# Fitting a minibinder to a helical face of TnpV

A binder that lies against helices has to match whatever side chains they turn outward. On the TnpV protein from Actinomycetes, the site mixes hydrophobic residues with small hydroxyl-bearing ones and with charges of both signs. The chemical problem is to cover the nonpolar surface without stripping water from polar groups that then find no partner.

Target sequence: MNPYGTRMREHYAKHRATELAAIADPESFFEELGLQIEAEIDTLADQIAGPSDPSEGYLERVGRLTEARTTAESEVLRQHMRPGLTTPPNT

Starting minibinder, 89 residues long: QTRREGARPPGYGPIEVELWQPYEHEGRRYRLFRLEAYSADPAEAHVPNLIAVAIIDVETKRFNLWKRRLSPEQREIFEEAVREVAAEL

The predicted pose of the binder on its target:
Amino acid sequence: MNPYGTRMREHYAKHRATELAAIADPESFFEELGLQIEAEIDTLADQIAGPSDPSEGYLERVGRLTEARTTAESEVLRQHMRPGLTTPPNT
Amino acid sequence: QTRREGARPPGYGPIEVELWQPYEHEGRRYRLFRLEAYSADPAEAHVPNLIAVAIIDVETKRFNLWKRRLSPEQREIFEEAVREVAAEL
């Protein structure tokens, strides 16, 4: 299981325990979710980074691509961790 | 890990630093860091909300900082955190 799947399982255990308990095969579910999140991150990171600039040096390229991926990771994970209509009834 | 807590941007917790692998390019050694801060609001604290990447030249301690969604005030706080990391290299 990739790190995104592991992180989502931890999130479900903490904040969505009823949904976690209803999953018949949690290992397979989070393995697949982790792969989905990874693909979403790859796509978003490419969009954020934009096209290569021929005048860009090596360090500028490394910095731009690394920042783009880190930003994409945060945004995609935040979207998957956003509370839905299943907010716990305890108020 | 024996890192000091960094500055706290307004509305956020302390800046946390994730050390990445060193690398070399054209005979010079570099270290990359991810610098992150979580919202002070527990409802928003599941993932980092402020993110920057720093690349520090190990020999000269000069750095570059890449960031999105940082205000000028937040940028100053993150740059100070980078200087603290550079001093420990």
């Amino acid at each position: 299981m990739n790190p995104y799947g592991t992180r989502m399982r931890e999130h479900y255990a903490k904040h969505r325990a009823t949904e976690l308990a209803a999953i018949a095969d949690p290992e397979s579910f989070f393995e697949e979710l982790g792969l989905q999140i990874e693909a979403e991150i790859d796509t978003l990171a490419d969009q954020i980074a934009g096209p290569s600039d021929p005048s860009e040096g090596y360090l500028e390229r490394v910095g731009r691509l690394t920042e783009a991926r880190t930003t994409a990771e945060s945004e995609v994970l935040r979207q998957h961790m956003r509370p839905g209509l299943t907010t716990p009834p305890n108020t | 890990q024996t890192r000091r807590e960094g500055a706290r941007p307004p509305g956020y917790g302390p800046i946390e630093v994730e050390l990445w692998q060193p690398y070399e390019h054209e005979g010079r050694r570099y270290r990359l860091f991810r610098l992150e801060a979580y919202s002070a609001d527990p409802a928003e604290a599941h993932v980092p909300n402020l993110i920057a990447v720093a690349i520090i030249d190990v020999e000269t301690k000069r750095f570059n900082l890449w960031k999105r969604r940082l205000s000028p005030e937040q940028r100053e706080i993150f740059e100070e955190a980078v200087r603290e990391v550079a001093a420990e290299l």

All structures and binding changes here are computed by a model that evaluates predicted interfaces; none is measured.

In the starting design, the binder's strands lie across the target from Tyr58 to Glu73, while its loops reach target residues including His15, Ile48 and Met81. Each design is made from the best one so far, called the template, and compared with it.

## H46E/I51V

Together, H46E and I51V give a predicted gain. In a binder loop, His46 rests against target His15 and Met81. Its replacement, Glu46, keeps the methionine contact but trades His15 for target His11, which it both touches and hydrogen-bonds, and its backbone bonds to target Arg7. The backbone of binder Pro48 also gains a hydrogen bond to target Arg78.

On strand 4, binder Val51 meets target Thr70 as isoleucine does. A carboxylate is a good acceptor for a histidine NH, so the new polar contacts are a plausible source of the gain, but neither mutation is tested alone. Both enter the template.

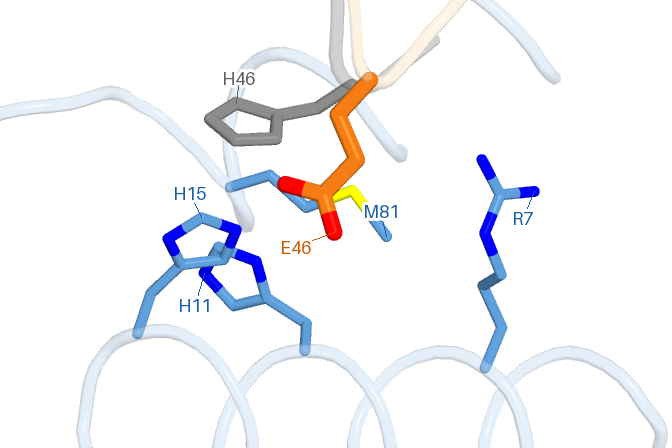
H46E among target Arg7, His11, His15 and Met81, with the old side chain in gray, the new one in orange and target residues in blue. In every panel, a dashed line is a polar contact in that particular model; only those that persist from model to model count as bonds in the text.

## R34L/R68L

The R34L/R68L design scores far below the template. Binder Arg34, on strand 3, normally lies against target Thr70 and forms a salt bridge with Glu73. Binder Arg68, in a loop, touches target Ile48 and Glu67, hydrogen-bonding to the backbone of the former and, through its own backbone, to the latter.

Leucine has neither arginine's charge nor its side-chain donors, which may explain the loss. However, the model cannot place this variant reliably, so its contacts are unknown, and the cost cannot be divided between the mutations. Neither is kept.

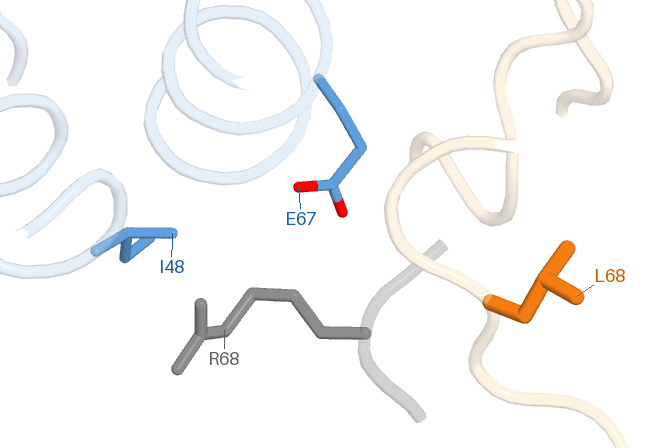
R68L beside target Ile48 and Glu67, with the variant laid onto the earlier design's pose.

## A43K

A43K leaves predicted binding about the same. Neither alanine nor lysine at this binder loop position makes a lasting contact with the target, so the added charge appears to have no partner. Binder Arg68 stops packing against target Glu67, at no evident cost. The template retains Ala43.

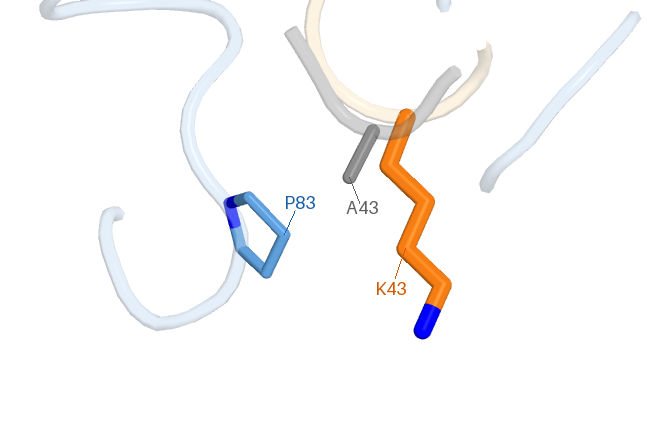
A43K, shown with target Pro83.

## R68P

With R68P, predicted affinity is lower. Proline in this binder loop still touches target Glu67, but arginine's hydrogen bonds and its reach to target Ile48 are gone. Proline has no backbone NH to donate and restricts the shape of a loop, and either property could contribute.

Elsewhere, binder Tyr23 leaves target Leu59, and binder Asn49 loses a hydrogen bond to target Arg78. A new salt bridge from binder Lys67 to target Glu67 evidently does not compensate, and Arg68 stays.

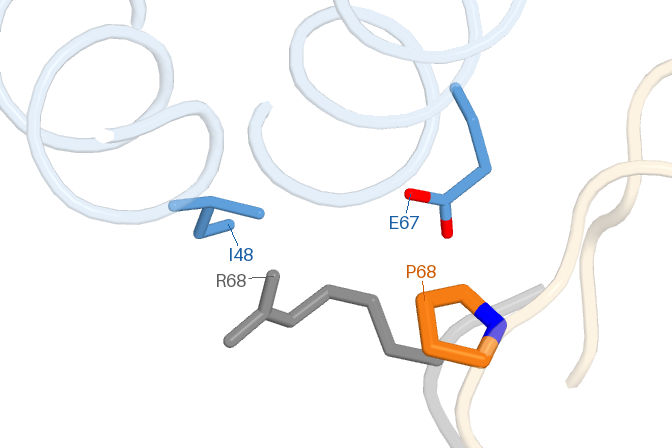
R68P next to target Ile48 and Glu67.

## V53L

V53L is predicted to diminish binding. On strand 4, binder Val53 sits against target Thr66 and Glu67, whereas leucine meets target Gly63 and Thr66. Valine is short and branched at its beta carbon, a shape well suited to strands. The longer leucine may fit less comfortably where the sheet approaches the helix. The template keeps valine.

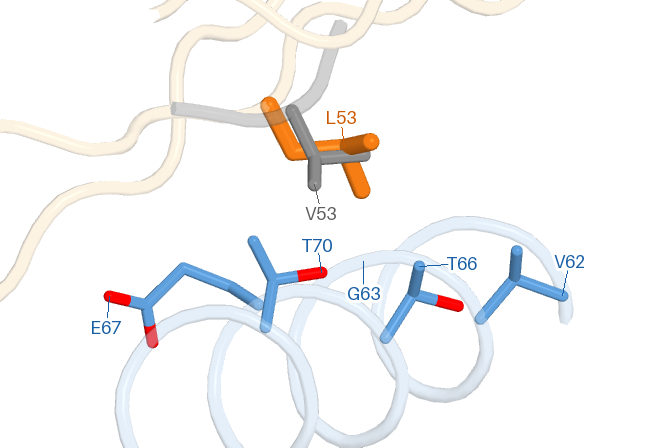
V53L facing target Val62, Gly63, Thr66, Glu67 and Thr70.

## H25Y/R68L

Combining H25Y with R68L brings a predicted loss. On strand 2, binder Tyr25 keeps histidine's contact with target Tyr58 and adds Leu59. Binder Leu68 retains the backbone hydrogen bond to target Glu67 and lies against that residue and Thr71, but no longer reaches target Ile48.

Proline at position 68 gives up the same link to Ile48, which suggests that arginine's length and donor groups matter. A cost from Tyr25 cannot be excluded, and both mutations are set aside.

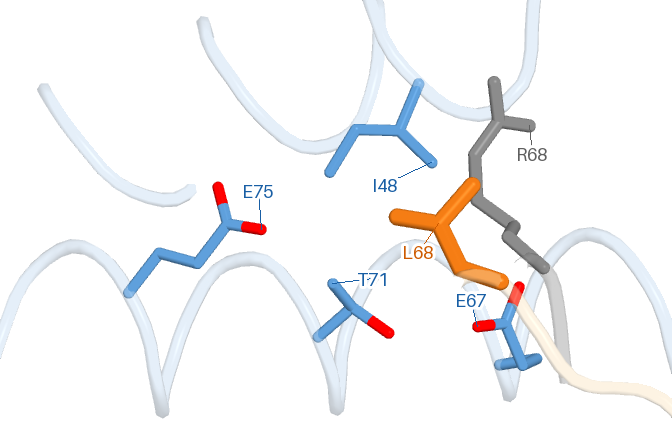
R68L with target Ile48, Glu67, Thr71 and Glu75.

## K67G

K67G is predicted to boost binding. This binder loop position only grazes target Glu67, before and after, and the contact changes occur elsewhere. Binder Val51 and Arg69 both pick up target Thr71, and binder Trp66 picks up target Arg64, while the hydrogen bond from binder Asn49 to target Arg78 disappears.

Removing lysine may let the neighboring residues settle against the helix. This design becomes the template.

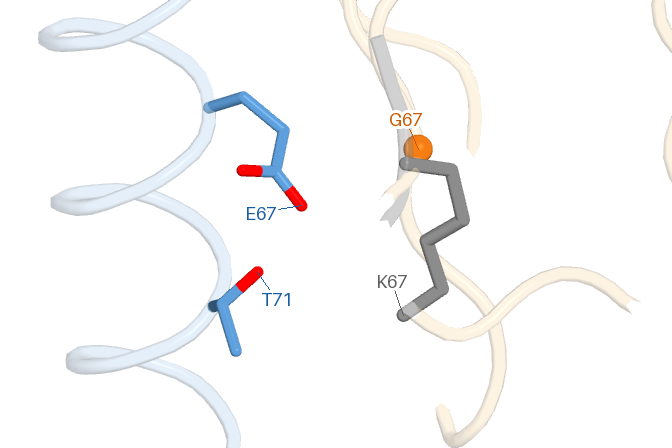
K67G near target Glu67 and Thr71.

## Y30I

The Y30I design scores above the template. Tyrosine and isoleucine both meet target Leu59 from the binder's strand 3, but the packing around them changes: binder His25 and Ile55 now touch that leucine, and binder Trp66 no longer does. A compact aliphatic side chain may let its neighbors gather differently around the leucine, although the contacts alone do not establish why this is favored. Ile30 is carried forward.

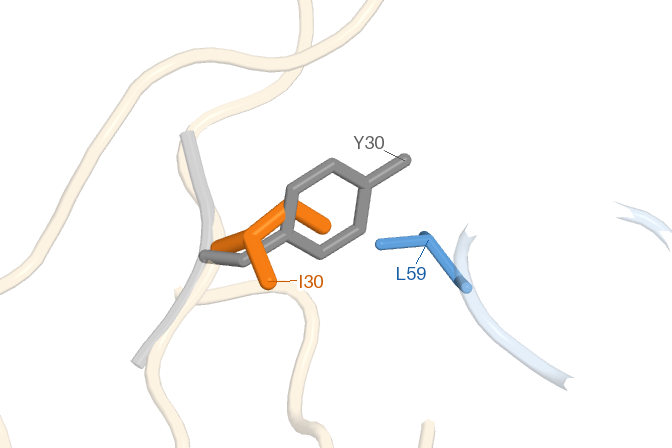
Y30I against target Leu59.

## W20L/I30Y

W20L paired with the reversal I30Y scores about level with the template. In a binder loop, Trp20 rests on target Thr66, which the smaller Leu20 only brushes. Binder Tyr30 contacts target Leu59, as isoleucine does.

Undoing the previous gain might be expected to cost something. Either Leu20 offsets that cost or the advantage of Ile30 is not robust, and the contacts do not distinguish these possibilities. The template is unchanged.

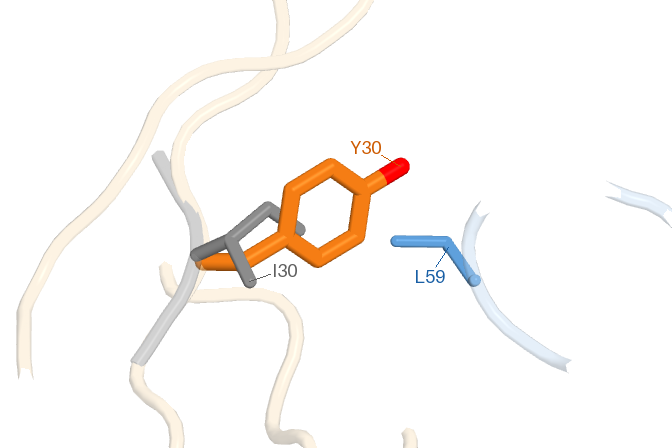
I30Y beside target Leu59.

## V51K

V51K produces a predicted loss. From strand 4, binder Val51 covers target Thr70 and Thr71. Lysine keeps Thr70 and adds a hydrogen bond to target Ser74, but gives up Thr71.

Threonine carries a methyl group as well as a hydroxyl, so it can offer a small nonpolar surface to valine or isoleucine. The new hydrogen bond probably does not repay the lost packing and the partial dehydration of a charge. Val51 remains.

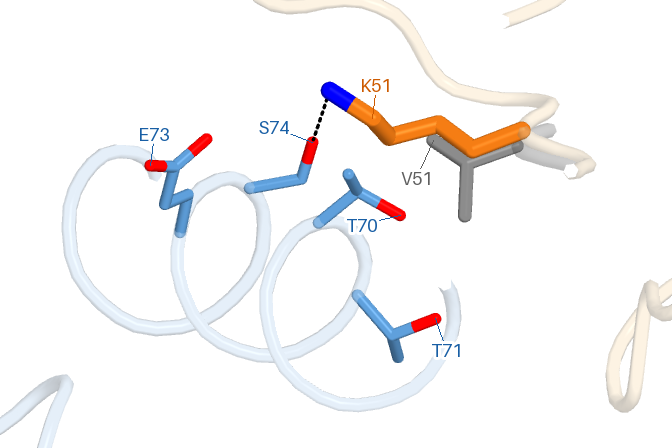
V51K with target Thr70, Thr71, Glu73 and Ser74.

## V53L on the Y30I/K67G template

On the current template, V53L again gives lower predicted affinity. This time binder Leu53 keeps valine's partners, target Thr66 and Glu67, and adds Gly63, but binder Leu32 loses its contact with target Thr66. Touching more residues need not mean fitting better. Both leucine designs are consistent with limited room at this strand position, and valine is retained.

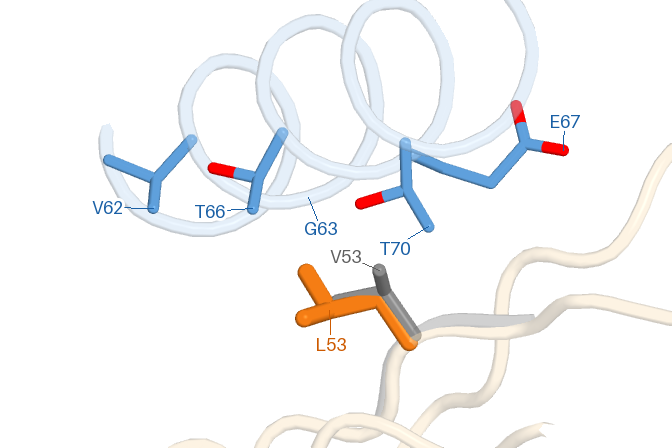
V53L alongside target Val62, Gly63, Thr66, Glu67 and Thr70.

## W20L

Alone, W20L makes no appreciable difference to predicted binding. The loop's contact with target Thr66 becomes marginal, and binder Leu32 moves from target Thr66 to Val62. The large indole ring thus seems dispensable, even though it lies at the interface.

This result also gives no sign that Leu20 supplies a compensating gain in W20L/I30Y, so the preference for Ile30 deserves some caution. The template keeps Trp20.

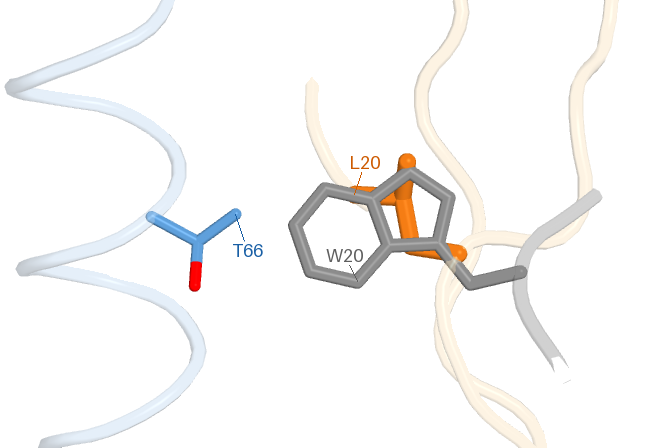
W20L next to target Thr66.

## G67Y

Predicted affinity holds about steady with G67Y. Like glycine, tyrosine in this binder loop scarcely reaches target Glu67. Binder Glu46 gains a hydrogen bond to target His15, while the backbone of binder Arg68 loses its bond to target Glu67.

Since a bulky residue does about as well as glycine, small size or flexibility is unlikely to explain the K67G gain. Removal of lysine fits both results better. Gly67 stays in the template.

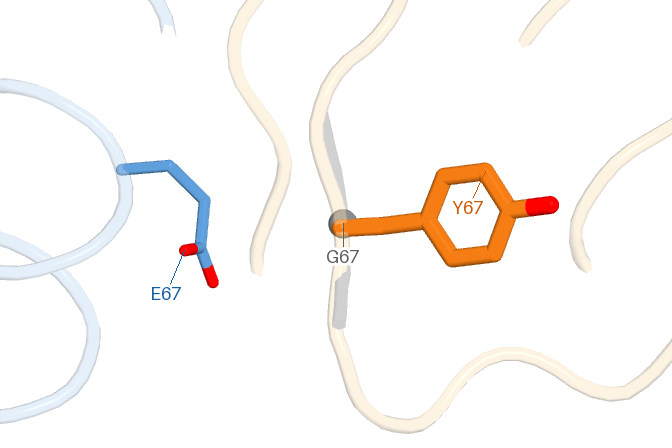
G67Y near target Glu67.

## H25W

The H25W design scores on a par with the template. From strand 2, binder Trp25 covers target Tyr58 and Leu59, just as histidine does. The larger ring finds no new partner, so this position appears to accept extra bulk without rewarding it. His25 is kept.

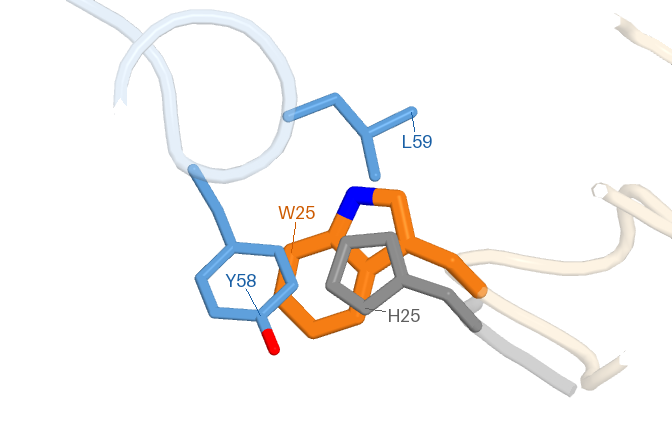
H25W against target Tyr58 and Leu59.

## R34F

R34F lowers predicted affinity. On strand 3, binder Phe34 keeps the contact with target Thr70 and adds Thr66, but cannot form arginine's salt bridge with target Glu73.

The changes spread. Binder Trp20 leaves target Thr66, binder His25 exchanges its packing against target Tyr58 and Leu59 for hydrogen bonds to Tyr58, and binder Glu26 comes to rest on that tyrosine. The missing charge pair is a likely cause and agrees with R34L/R68L, though the rearrangement may contribute. The template retains Arg34.

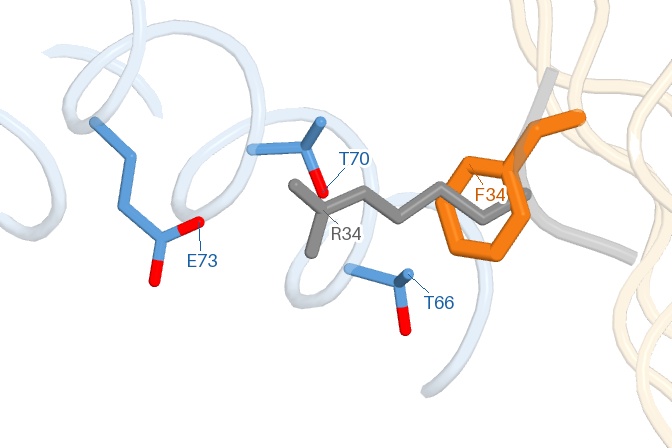
R34F with target Thr66, Thr70 and Glu73.

## H25V/V47E

The design carrying H25V and V47E scores below the template. Binder Val25 preserves the strand 2 contacts with target Tyr58 and Leu59. In the loop, binder Val47 nestles among target Ser74, Leu77, Arg78 and Met81, whereas Glu47 makes only a backbone hydrogen bond to Arg78. The binder shifts on the target, and its Glu46 loses hold of target Arg7 and His11.

A carboxylate is a poor match for a patch lined by leucine and methionine, so V47E is the likelier cause, although no design isolates it. Neither mutation is adopted.

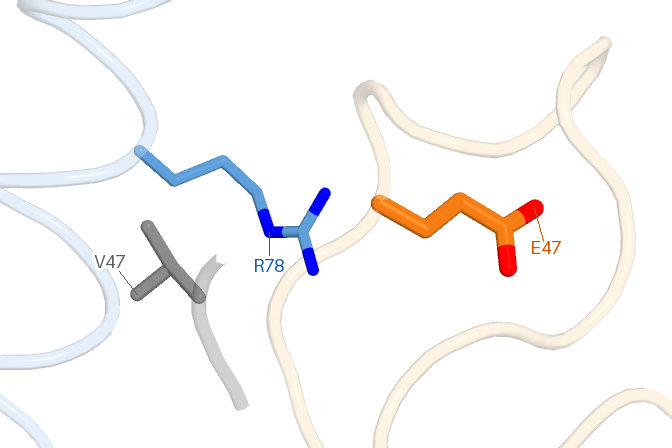
V47E beside target Arg78, with the old binder laid onto the new pose.

## E46S/I55Y

E46S with I55Y gives a large predicted loss. In the binder loop, Ser46 retains the backbone bond to target Arg7 and the contact with Met81, but loses glutamate's interactions with target His11. On strand 4, binder Ile55 touches target Leu59 and Val62, while Tyr55 meets only Leu59.

Serine may be too short to reach the histidine, and tyrosine may be poorly shaped for the aliphatic patch. Their separate costs are unknown, and the template stands.

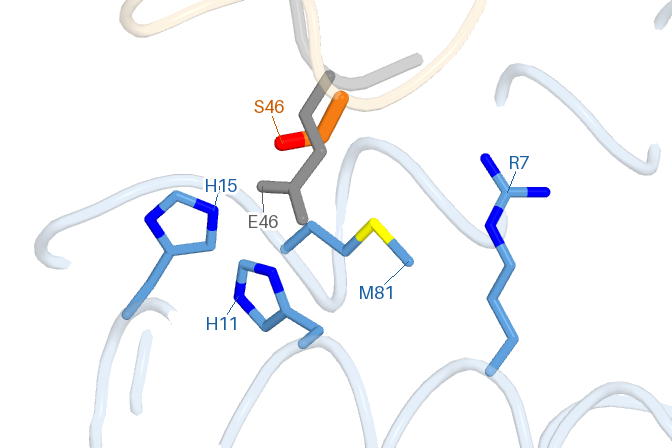
E46S among target Arg7, His11, His15 and Met81.

## Y30I/H46E/I51V/K67G

The best design of the series carries Y30I/H46E/I51V/K67G. It scores far above the starting design, and its interface is predicted with confidence.

Final sequence: QTRREGARPPGYGPIEVELWQPYEHEGRRIRLFRLEAYSADPAEAEVPNLVAVAIIDVETKRFNLWGRRLSPEQREIFEEAVREVAAEL

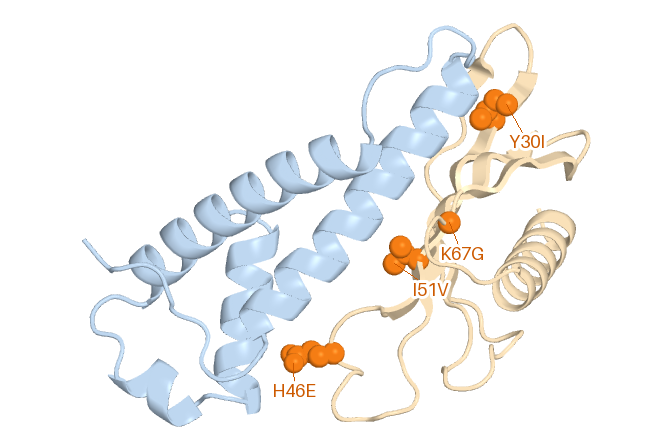
The whole final complex, with the target in pale blue, the binder in pale orange and the side chains that differ from the start as orange spheres.

## What TnpV wants from a binder

Along the binder's sheet, the predictions favor compact, branched hydrophobic residues: Val51 against target Thr70 and Thr71, Val53 against target Thr66 and Glu67, and Ile55 against target Leu59 and Val62. Binder Ile30 is favored at target Leu59, with less certainty. Binder Leu32, Pro48, Trp66 and Arg69 also contact the target, but their alternatives are untested.

Around this core, the predictions favor long polar side chains with specific partners. Binder Arg34 pairs with target Glu73, binder Arg68 reaches the backbone of target Ile48, and binder Glu46 bonds to target His11. Beside it, nonpolar Val47 covers target Leu77 and Met81. The evidence for binder positions 46, 47 and 55 comes only from paired mutations.

The predictions argue against replacing binder Arg34 or Arg68 with a nonpolar residue, lengthening Val53 to leucine, or placing lysine at position 51 or 67. More tentatively, they disfavor serine at 46, glutamate at 47 and tyrosine at 55. Binder positions 20, 25 and 43 tolerate the single mutations tried, with no predicted gain.